Student: The target is a type II secretion system F family protein from Pediococcus acidilactici: MAKLPTKYIRTTSTGKIPLADQAFIFSTMVDLLKMGISLRKSVDFIRIMRPSIAKPMQNVIEQLQRGQSFSAAFQPYVSTNIYYQLAIADQHGGLVRTLNTIAQIFTSQEQQRKNYGQ

The starting design is a 64-residue minibinder: MREKLAKRTAEEARRNPEVKRDFLEFAEDIREDAESGDSDDSDSDKALIRFLDAIEKRIKEGEQ

Folding the sequences together gives this model.
């Protein structure tokens, strides 16, 4: 079987979703959830709109369909700190508020990274 | 807020033909599921359909 081209299979060295993509995911989810769209449909929309992360988004959808919590579904793809914040929201509520806080952290981190010129 | 996301989404779809095609197929699939009554969350589906309709309208407006 011939090897697939690199651009056809996106590889991540750690399996985590790139930070810019996480910022997109969480900010978009805030907007969609505020509209009344379900978690699963929100992730499904993100899968369509950002093909480079379609595979991890599909896995998240499957985990949610199996009844996994939002935090558990995202655990392989985010830092431990982000996972703990999501897990707290799963236990105590306030997921939209938590997602907004996470999205703001990524926006701040992107600003700092660009300011260093690296 | 809903307007900003719909606008950004329409701009991305216009710039990436693969995304546009997949978006339109996704929107049709959601509409079919809602019409058949197989959906287990009809309120979420209605909200999503309204959002998808707004995006399609903006895509068409940008193509004139």
């Amino acid at each position: 079987m011939a090897k697939l081209p690199t651009k056809y299979i996106r590889t991540t060295s750690t399996g985590k979703i790139p930070l810019a993509d996480q910022a997109f995911i969480f900010s978009t989810m805030v907007d969609l959830l505020k509209m009344g769209i379900s978690l699963r449909k929100s992730v499904d929309f993100i899968r369509i709109m950002r093909p480079s992360i379609a595979k991890p988004m599909q896995n998240v959808i499957e985990q949610l369909q199996r009844g996994q919590s939002f935090s558990a579904a995202f655990q392989p793809y985010v830092s431990t700190n982000i996972y703990y914040q999501l897990a707290i929201a799963d236990q105590h509520g306030g997921l939209v508020r938590t997602l907004n806080t996470i999205a703001q952290i990524f926006t701040s981190q992107e600003q700092q990274r660009k300011n260093y010129g690296q | 807020m809903r307007e900003k996301l719909a606008k950004r989404t329409a701009e991305e779809a216009r710039r990436n033909p693969e995304v546009k095609r997949d978006f339109l197929e996704f929107a049709e699939d959601i509409r079919e599921d809602a019409e058949s009554g197989d959906s287990d969350d009809s309120d979420s589906d209605k909200a999503l359909i309204r959002f998808l309709d707004a995006i399609e309208k903006r895509i068409k407006e940008g193509e004139q």

How does it sit?

Tutor: Its three helices cover a mostly helical, hydrophobic target patch that includes Leu32, Met35, Phe45, Ile48 and Met49. Binder Ser44 adds a hydrogen bond, and binder Asp45 forms a salt bridge with target Lys41. All structures and binding effects here are computed predictions, not laboratory measurements.

Student: Binder Phe23, in helix 2, rests on target Met49. F23W: good idea or bad idea for binding?

Tutor: Bad idea; predicted binding drops sharply. Tryptophan reaches target Phe45 as well, but binder Glu12 leaves target Met49, and binder Arg8 nears the like-charged target Arg50. The larger ring may disturb the fit. The starting design remains our reference, the best so far.

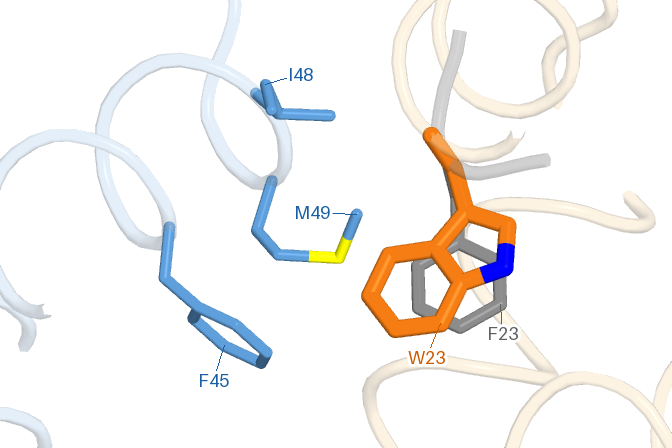
F23W beside target Phe45, Ile48 and Met49, with the old side chain gray, the new one orange and target residues blue. Each close-up shows one of several predicted models, with close polar atoms joined by dashes; the text follows the consensus of the predictions, so the two can differ.

Student: Binder Ser44, in helix 3, touches target Ile37 and hydrogen-bonds to the backbone of target Ser38. With S44A, does the binder become less sticky?

Tutor: Yes, less sticky in the prediction. Alanine holds no steady contact, probably because the missing hydroxyl is what anchors this position to the target loop.

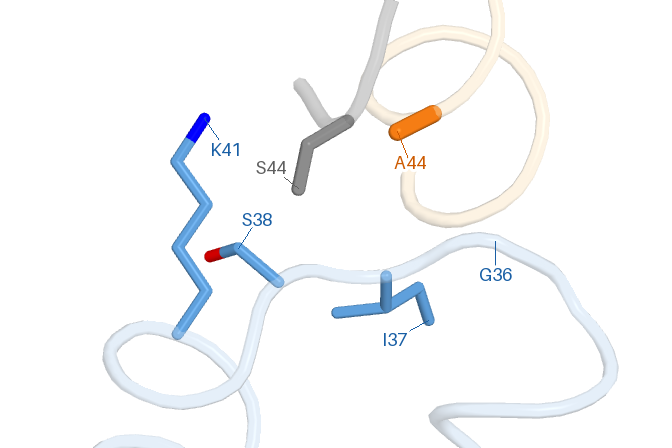
S44A with target Gly36, Ile37, Ser38 and Lys41.

Student: Asp40, in a binder loop, has no lasting target contact. Verdict on D40K?

Tutor: Predicted neutral. Lysine finds no partner either, which may be why reversing the charge matters little.

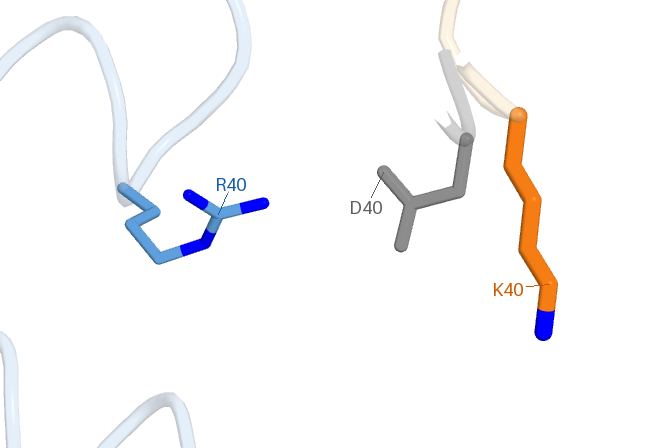
D40K with target Arg40.

Student: Binder Ala47, in helix 3, grazes target Met35, Gly36 and Ile37. How should A47K rank against the reference?

Tutor: Level with it in modelled binding. Lysine only brushes target Met35, so its length apparently adds nothing useful.

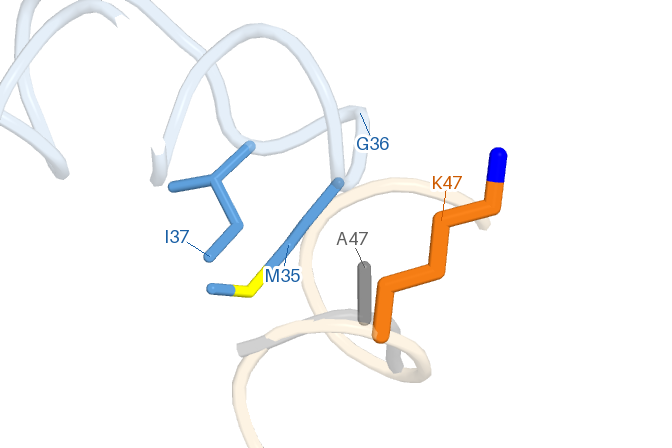
A47K near target Met35, Gly36 and Ile37.

Student: Next door, binder Leu48 lies against target Ile37 and Lys41. Would L48V be affinity-maturing?

Tutor: No, predicted affinity stays flat. The binder shifts, setting valine against target Met35 and Ile37. Contacts form and break elsewhere, perhaps cancelling out.

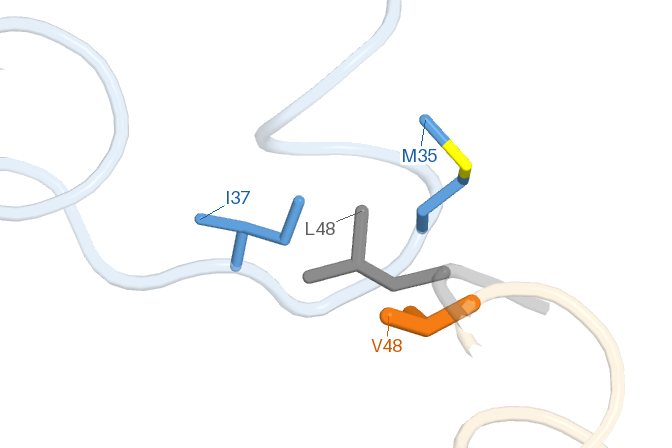
L48V with target Met35 and Ile37, the old binder laid onto the new pose.

Student: Binder Lys46 has no steady target contact, and Ala47 only glancing ones. Would K46R/A47H be a gain or a loss?

Tutor: Neither one, as modelled. Histidine settles against target Met35 and Gly36 while arginine stays free, so extra contact need not bring a benefit. None of the edits so far is kept.

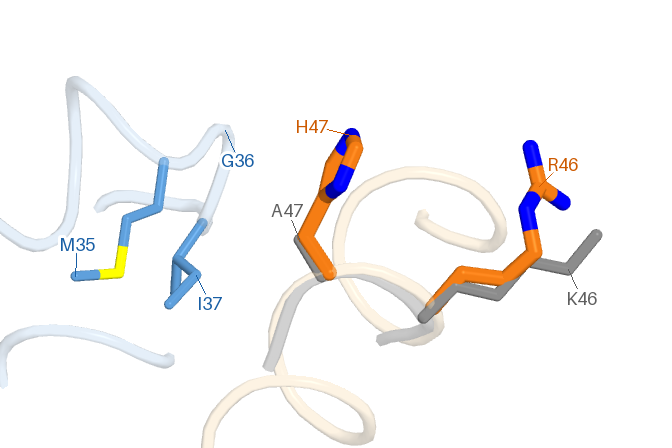
K46R/A47H with target Met35, Gly36 and Ile37.

Student: Binder Met1 touches target Asp31 and Lys34, and binder Ser44 holds the target loop. M1Y/S44F: good idea or bad?

Tutor: Bad idea; computed binding drops. Tyrosine just skims target Asp31. Phenylalanine meets target Gly36 and Ile37, but the hydrogen bond goes, as does the salt bridge to target Lys41. Those polar losses may be responsible, though this step cannot separate the edits.

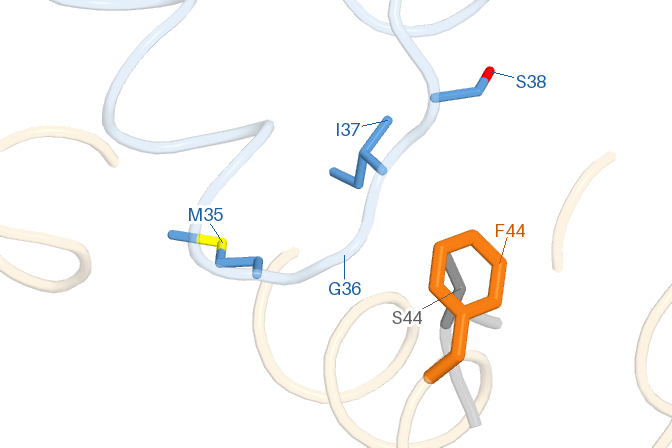
S44F with target Met35, Gly36, Ile37 and Ser38, the old binder laid onto the new pose.

Student: Binder Val19, in helix 2, contacts target Met49 and Pro51. Does V19W make the binder less sticky?

Tutor: No, it is predicted to be about equally sticky. Tryptophan keeps target Met49 and hydrogen-bonds to the backbone of target Ile48, but binder Thr9, Glu12 and Ile30 lose contacts, possibly offsetting that.

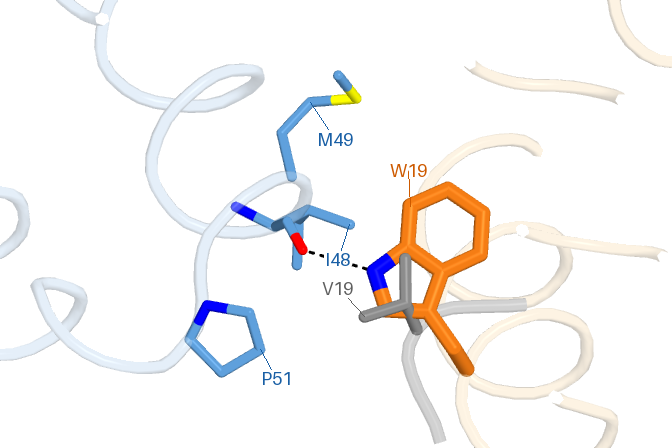
V19W with target Ile48, Met49 and Pro51.

Student: Binder Thr9, in helix 1, sits against target Phe45 and Met49. Verdict on T9F?

Tutor: Strongly beneficial for predicted binding. Phenylalanine keeps those partners and extends to target Phe24 and Thr28, although binder Leu5 and Glu12 lose contacts. An aromatic ring probably fills this largely nonpolar surface better than small, polar threonine. The T9F design becomes the reference.

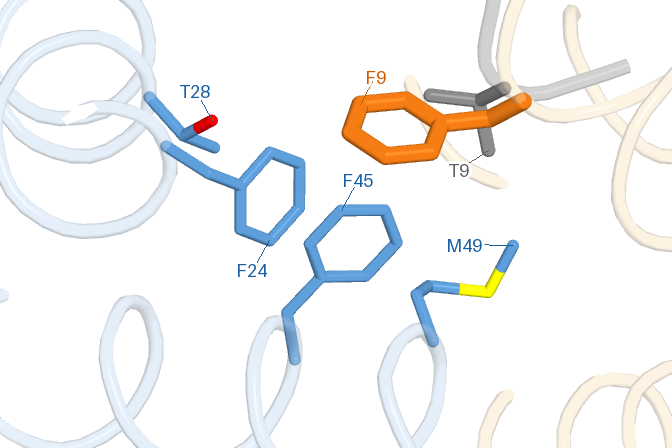
T9F with target Phe24, Thr28, Phe45 and Met49.

Student: Binder Phe26, in helix 2, spans target Asp44, Phe45 and Ile48. Where should F26V rank?

Tutor: Far below the reference in predicted binding. Valine retains only target Ile48 and seems too short to reach the rest.

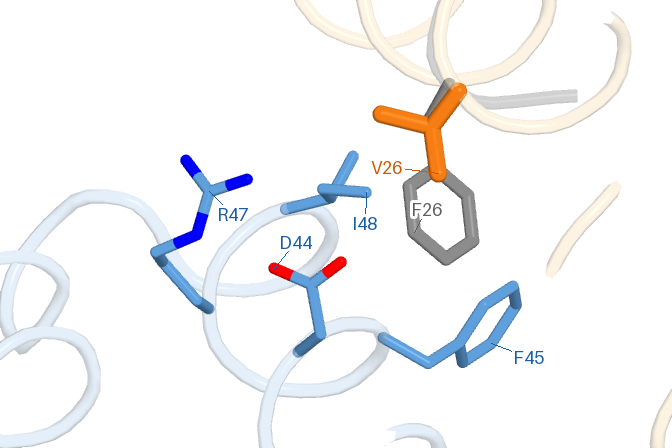
F26V with target Asp44, Phe45, Arg47 and Ile48.

Student: Would F26I, replacing that same ring, mature affinity?

Tutor: No, it erodes predicted affinity severely. Isoleucine also holds only target Ile48, and binder Phe23 loses the contact with target Phe45 that it has in this reference. Hydrophobicity alone appears insufficient.

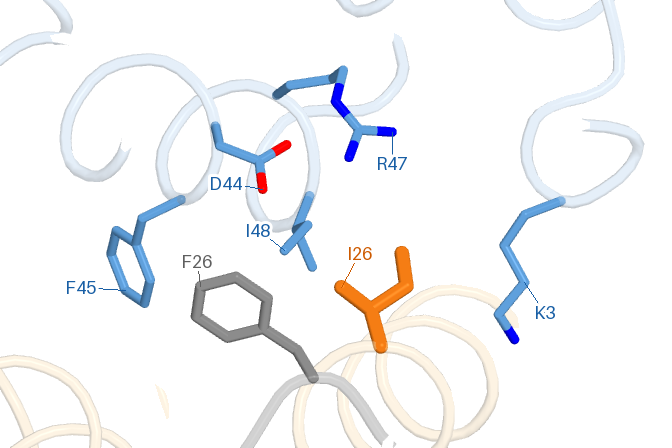
F26I with target residues including Asp44, Phe45 and Ile48.

Student: Binder Phe51, in helix 3, nestles among target Leu32, Met35 and Phe45. Is F51I a gain or a loss?

Tutor: A predicted loss. Isoleucine gives up those partners and merely grazes target Ile37, while binder Arg2 and Phe23 also lose contacts. The shorter, branched side chain probably cannot bridge the patch.

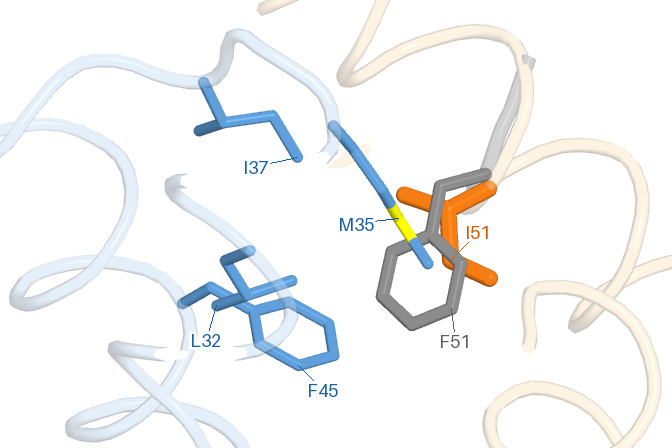
F51I with target Leu32, Met35, Ile37 and Phe45.

Student: Binder Phe9 covers target Phe24, Thr28, Phe45 and Met49, and binder Ile55, in helix 3, touches target Phe45. F9H/I55Y: good idea or bad?

Tutor: Bad idea; modelled binding falls steeply. Tyrosine meets target Phe45 and Met49, but histidine keeps only target Phe24. A smaller, more polar ring may suit position 9 poorly, though either edit could contribute.

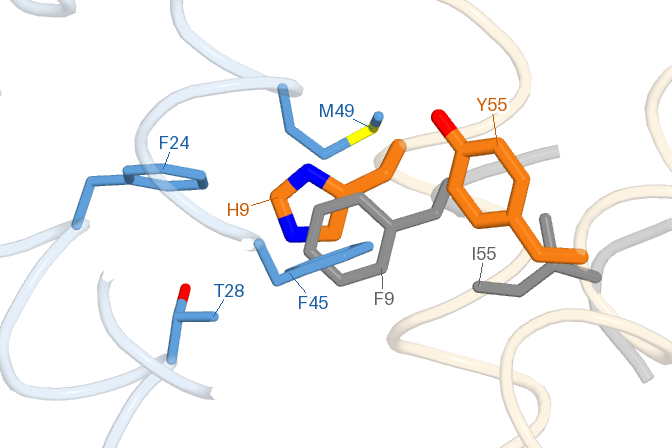
F9H/I55Y with target Phe24, Thr28, Phe45 and Met49.

Student: If F9V alone replaces binder Phe9 on that patch, is the binder less sticky?

Tutor: Yes, less sticky, as computed. Valine reaches target Phe45 and Met49 but misses Phe24 and Thr28, just as threonine does. That suggests reach matters beyond being nonpolar.

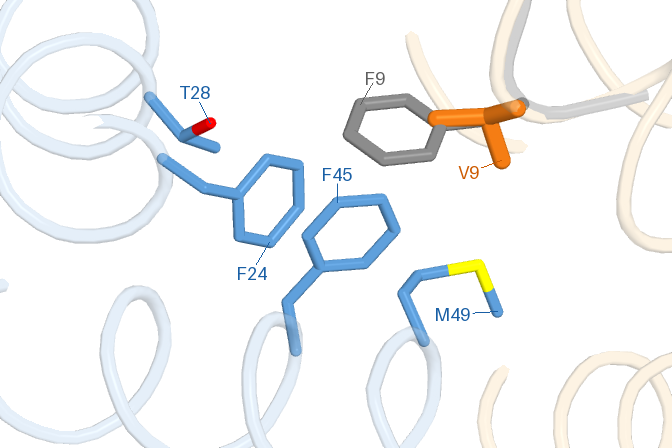
F9V with target Phe24, Thr28, Phe45 and Met49.

Student: Take binder Phe9 again, along with Val19, which lies on target Met49 and Pro51. Verdict on F9W/V19W?

Tutor: Highly detrimental in the prediction. Binder Trp9 keeps its predecessor's partners except target Thr28, while binder Trp19 adds hydrogen bonds to the target backbone at Ile48 and Met49. V19W alone is neutral in the starting design, so Trp9 may be too bulky, or the tryptophans may fit poorly together.

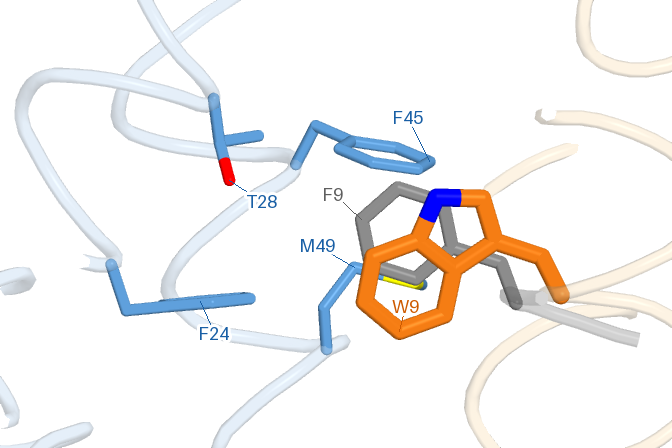
F9W with target Phe24, Thr28, Phe45 and Met49.

Student: In this reference, binder Met1 has no steady contact, and Glu12, in helix 1, brushes target Met49 and Arg50. How should M1D/E12I rank?

Tutor: Above the reference in predicted binding, so both edits carry forward. Isoleucine rests against target Met49, while aspartate stays unengaged. A nonpolar neighbour plausibly suits methionine better than glutamate does, but neither edit is tested alone.

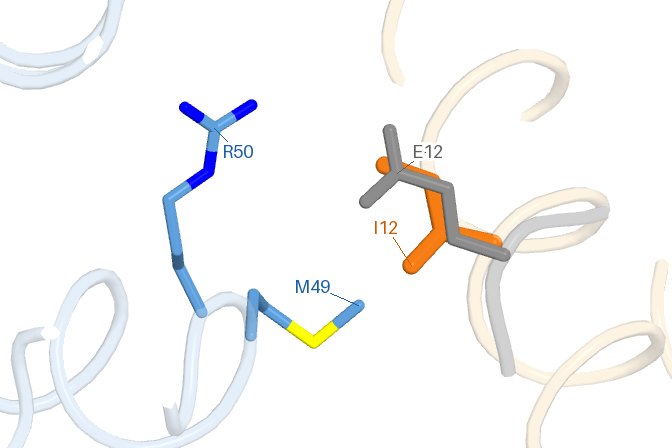
E12I with target Met49 and Arg50.

Student: Binder Phe26 still lies across target Asp44, Phe45 and Ile48. Would F26M be affinity-maturing?

Tutor: No, it erodes expected affinity. Methionine keeps target Phe45 and Ile48 but misses Asp44, and binder Ile12 slips off target Met49. A flexible chain seems only a partial substitute for the flat ring.

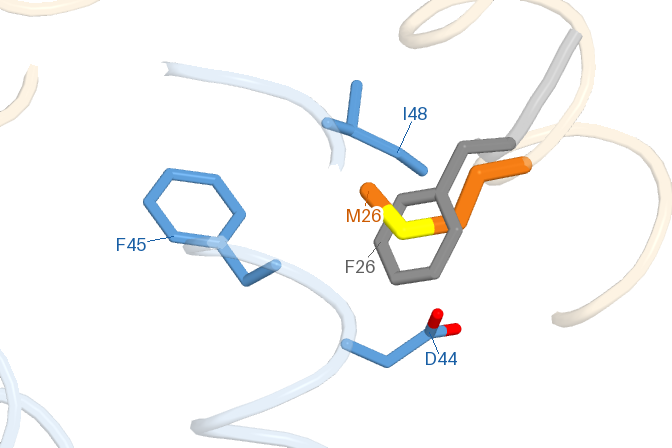
F26M with target Asp44, Phe45 and Ile48.

Student: Binder Arg14, in helix 1, and Ser42, in helix 3, lack stable target contacts. Is R14Y/S42V a gain or a loss?

Tutor: Neither one, by prediction, probably because the replacements do not engage the target either. The reference stands.

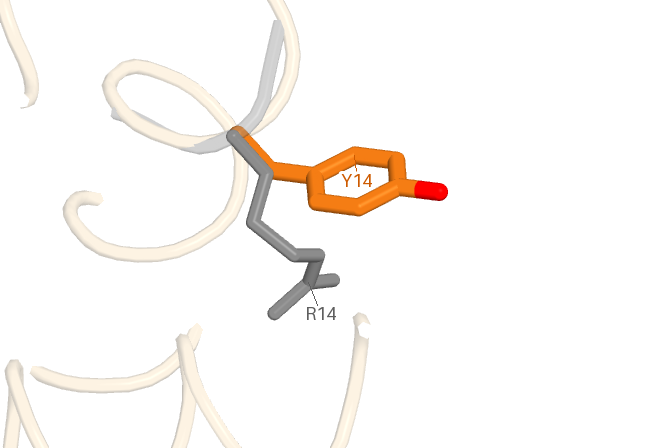
R14Y, with no target residue close enough to be drawn.

Student: Which design is best overall?

Tutor: The one carrying M1D/T9F/E12I, which has a confidently modelled interface and is predicted to bind far better than the start: DREKLAKRFAEIARRNPEVKRDFLEFAEDIREDAESGDSDDSDSDKALIRFLDAIEKRIKEGEQ

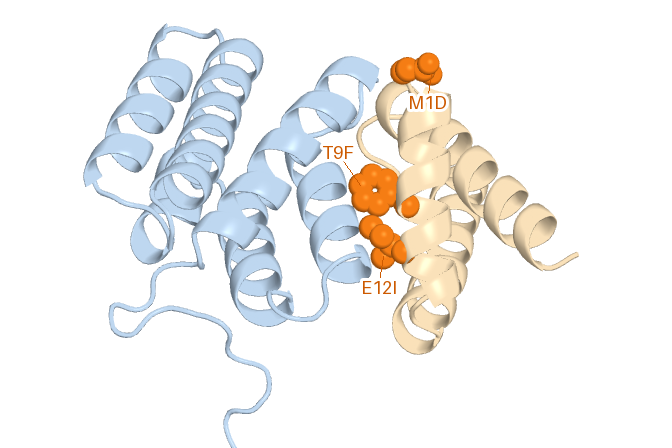
The whole final complex, target pale blue and binder pale orange, with the M1D/T9F/E12I side chains as orange spheres.

Student: So what does this target want from a binder?

Tutor: The predictions favor broad hydrophobic cover around target Phe45 and Met49, carried by phenylalanines at binder positions 9, 23, 26 and 51. Binder Phe9 extends that cover to target Phe24 and Thr28, and isoleucine at 12 may help, though it arrives together with Asp1. They also favor keeping binder Ser44 for its hydrogen bond to the target loop, and possibly the salt bridge from binder Asp45 to target Lys41.

They disfavor smaller side chains at binder positions 9, 26 and 51, tryptophan at 23, paired tryptophans at 9 and 19, and removing the hydroxyl at 44. The edits tried at 14, 40, 42, 46, 47 and 48 change little, so the predictions put the priority on matching ring size to the central patch.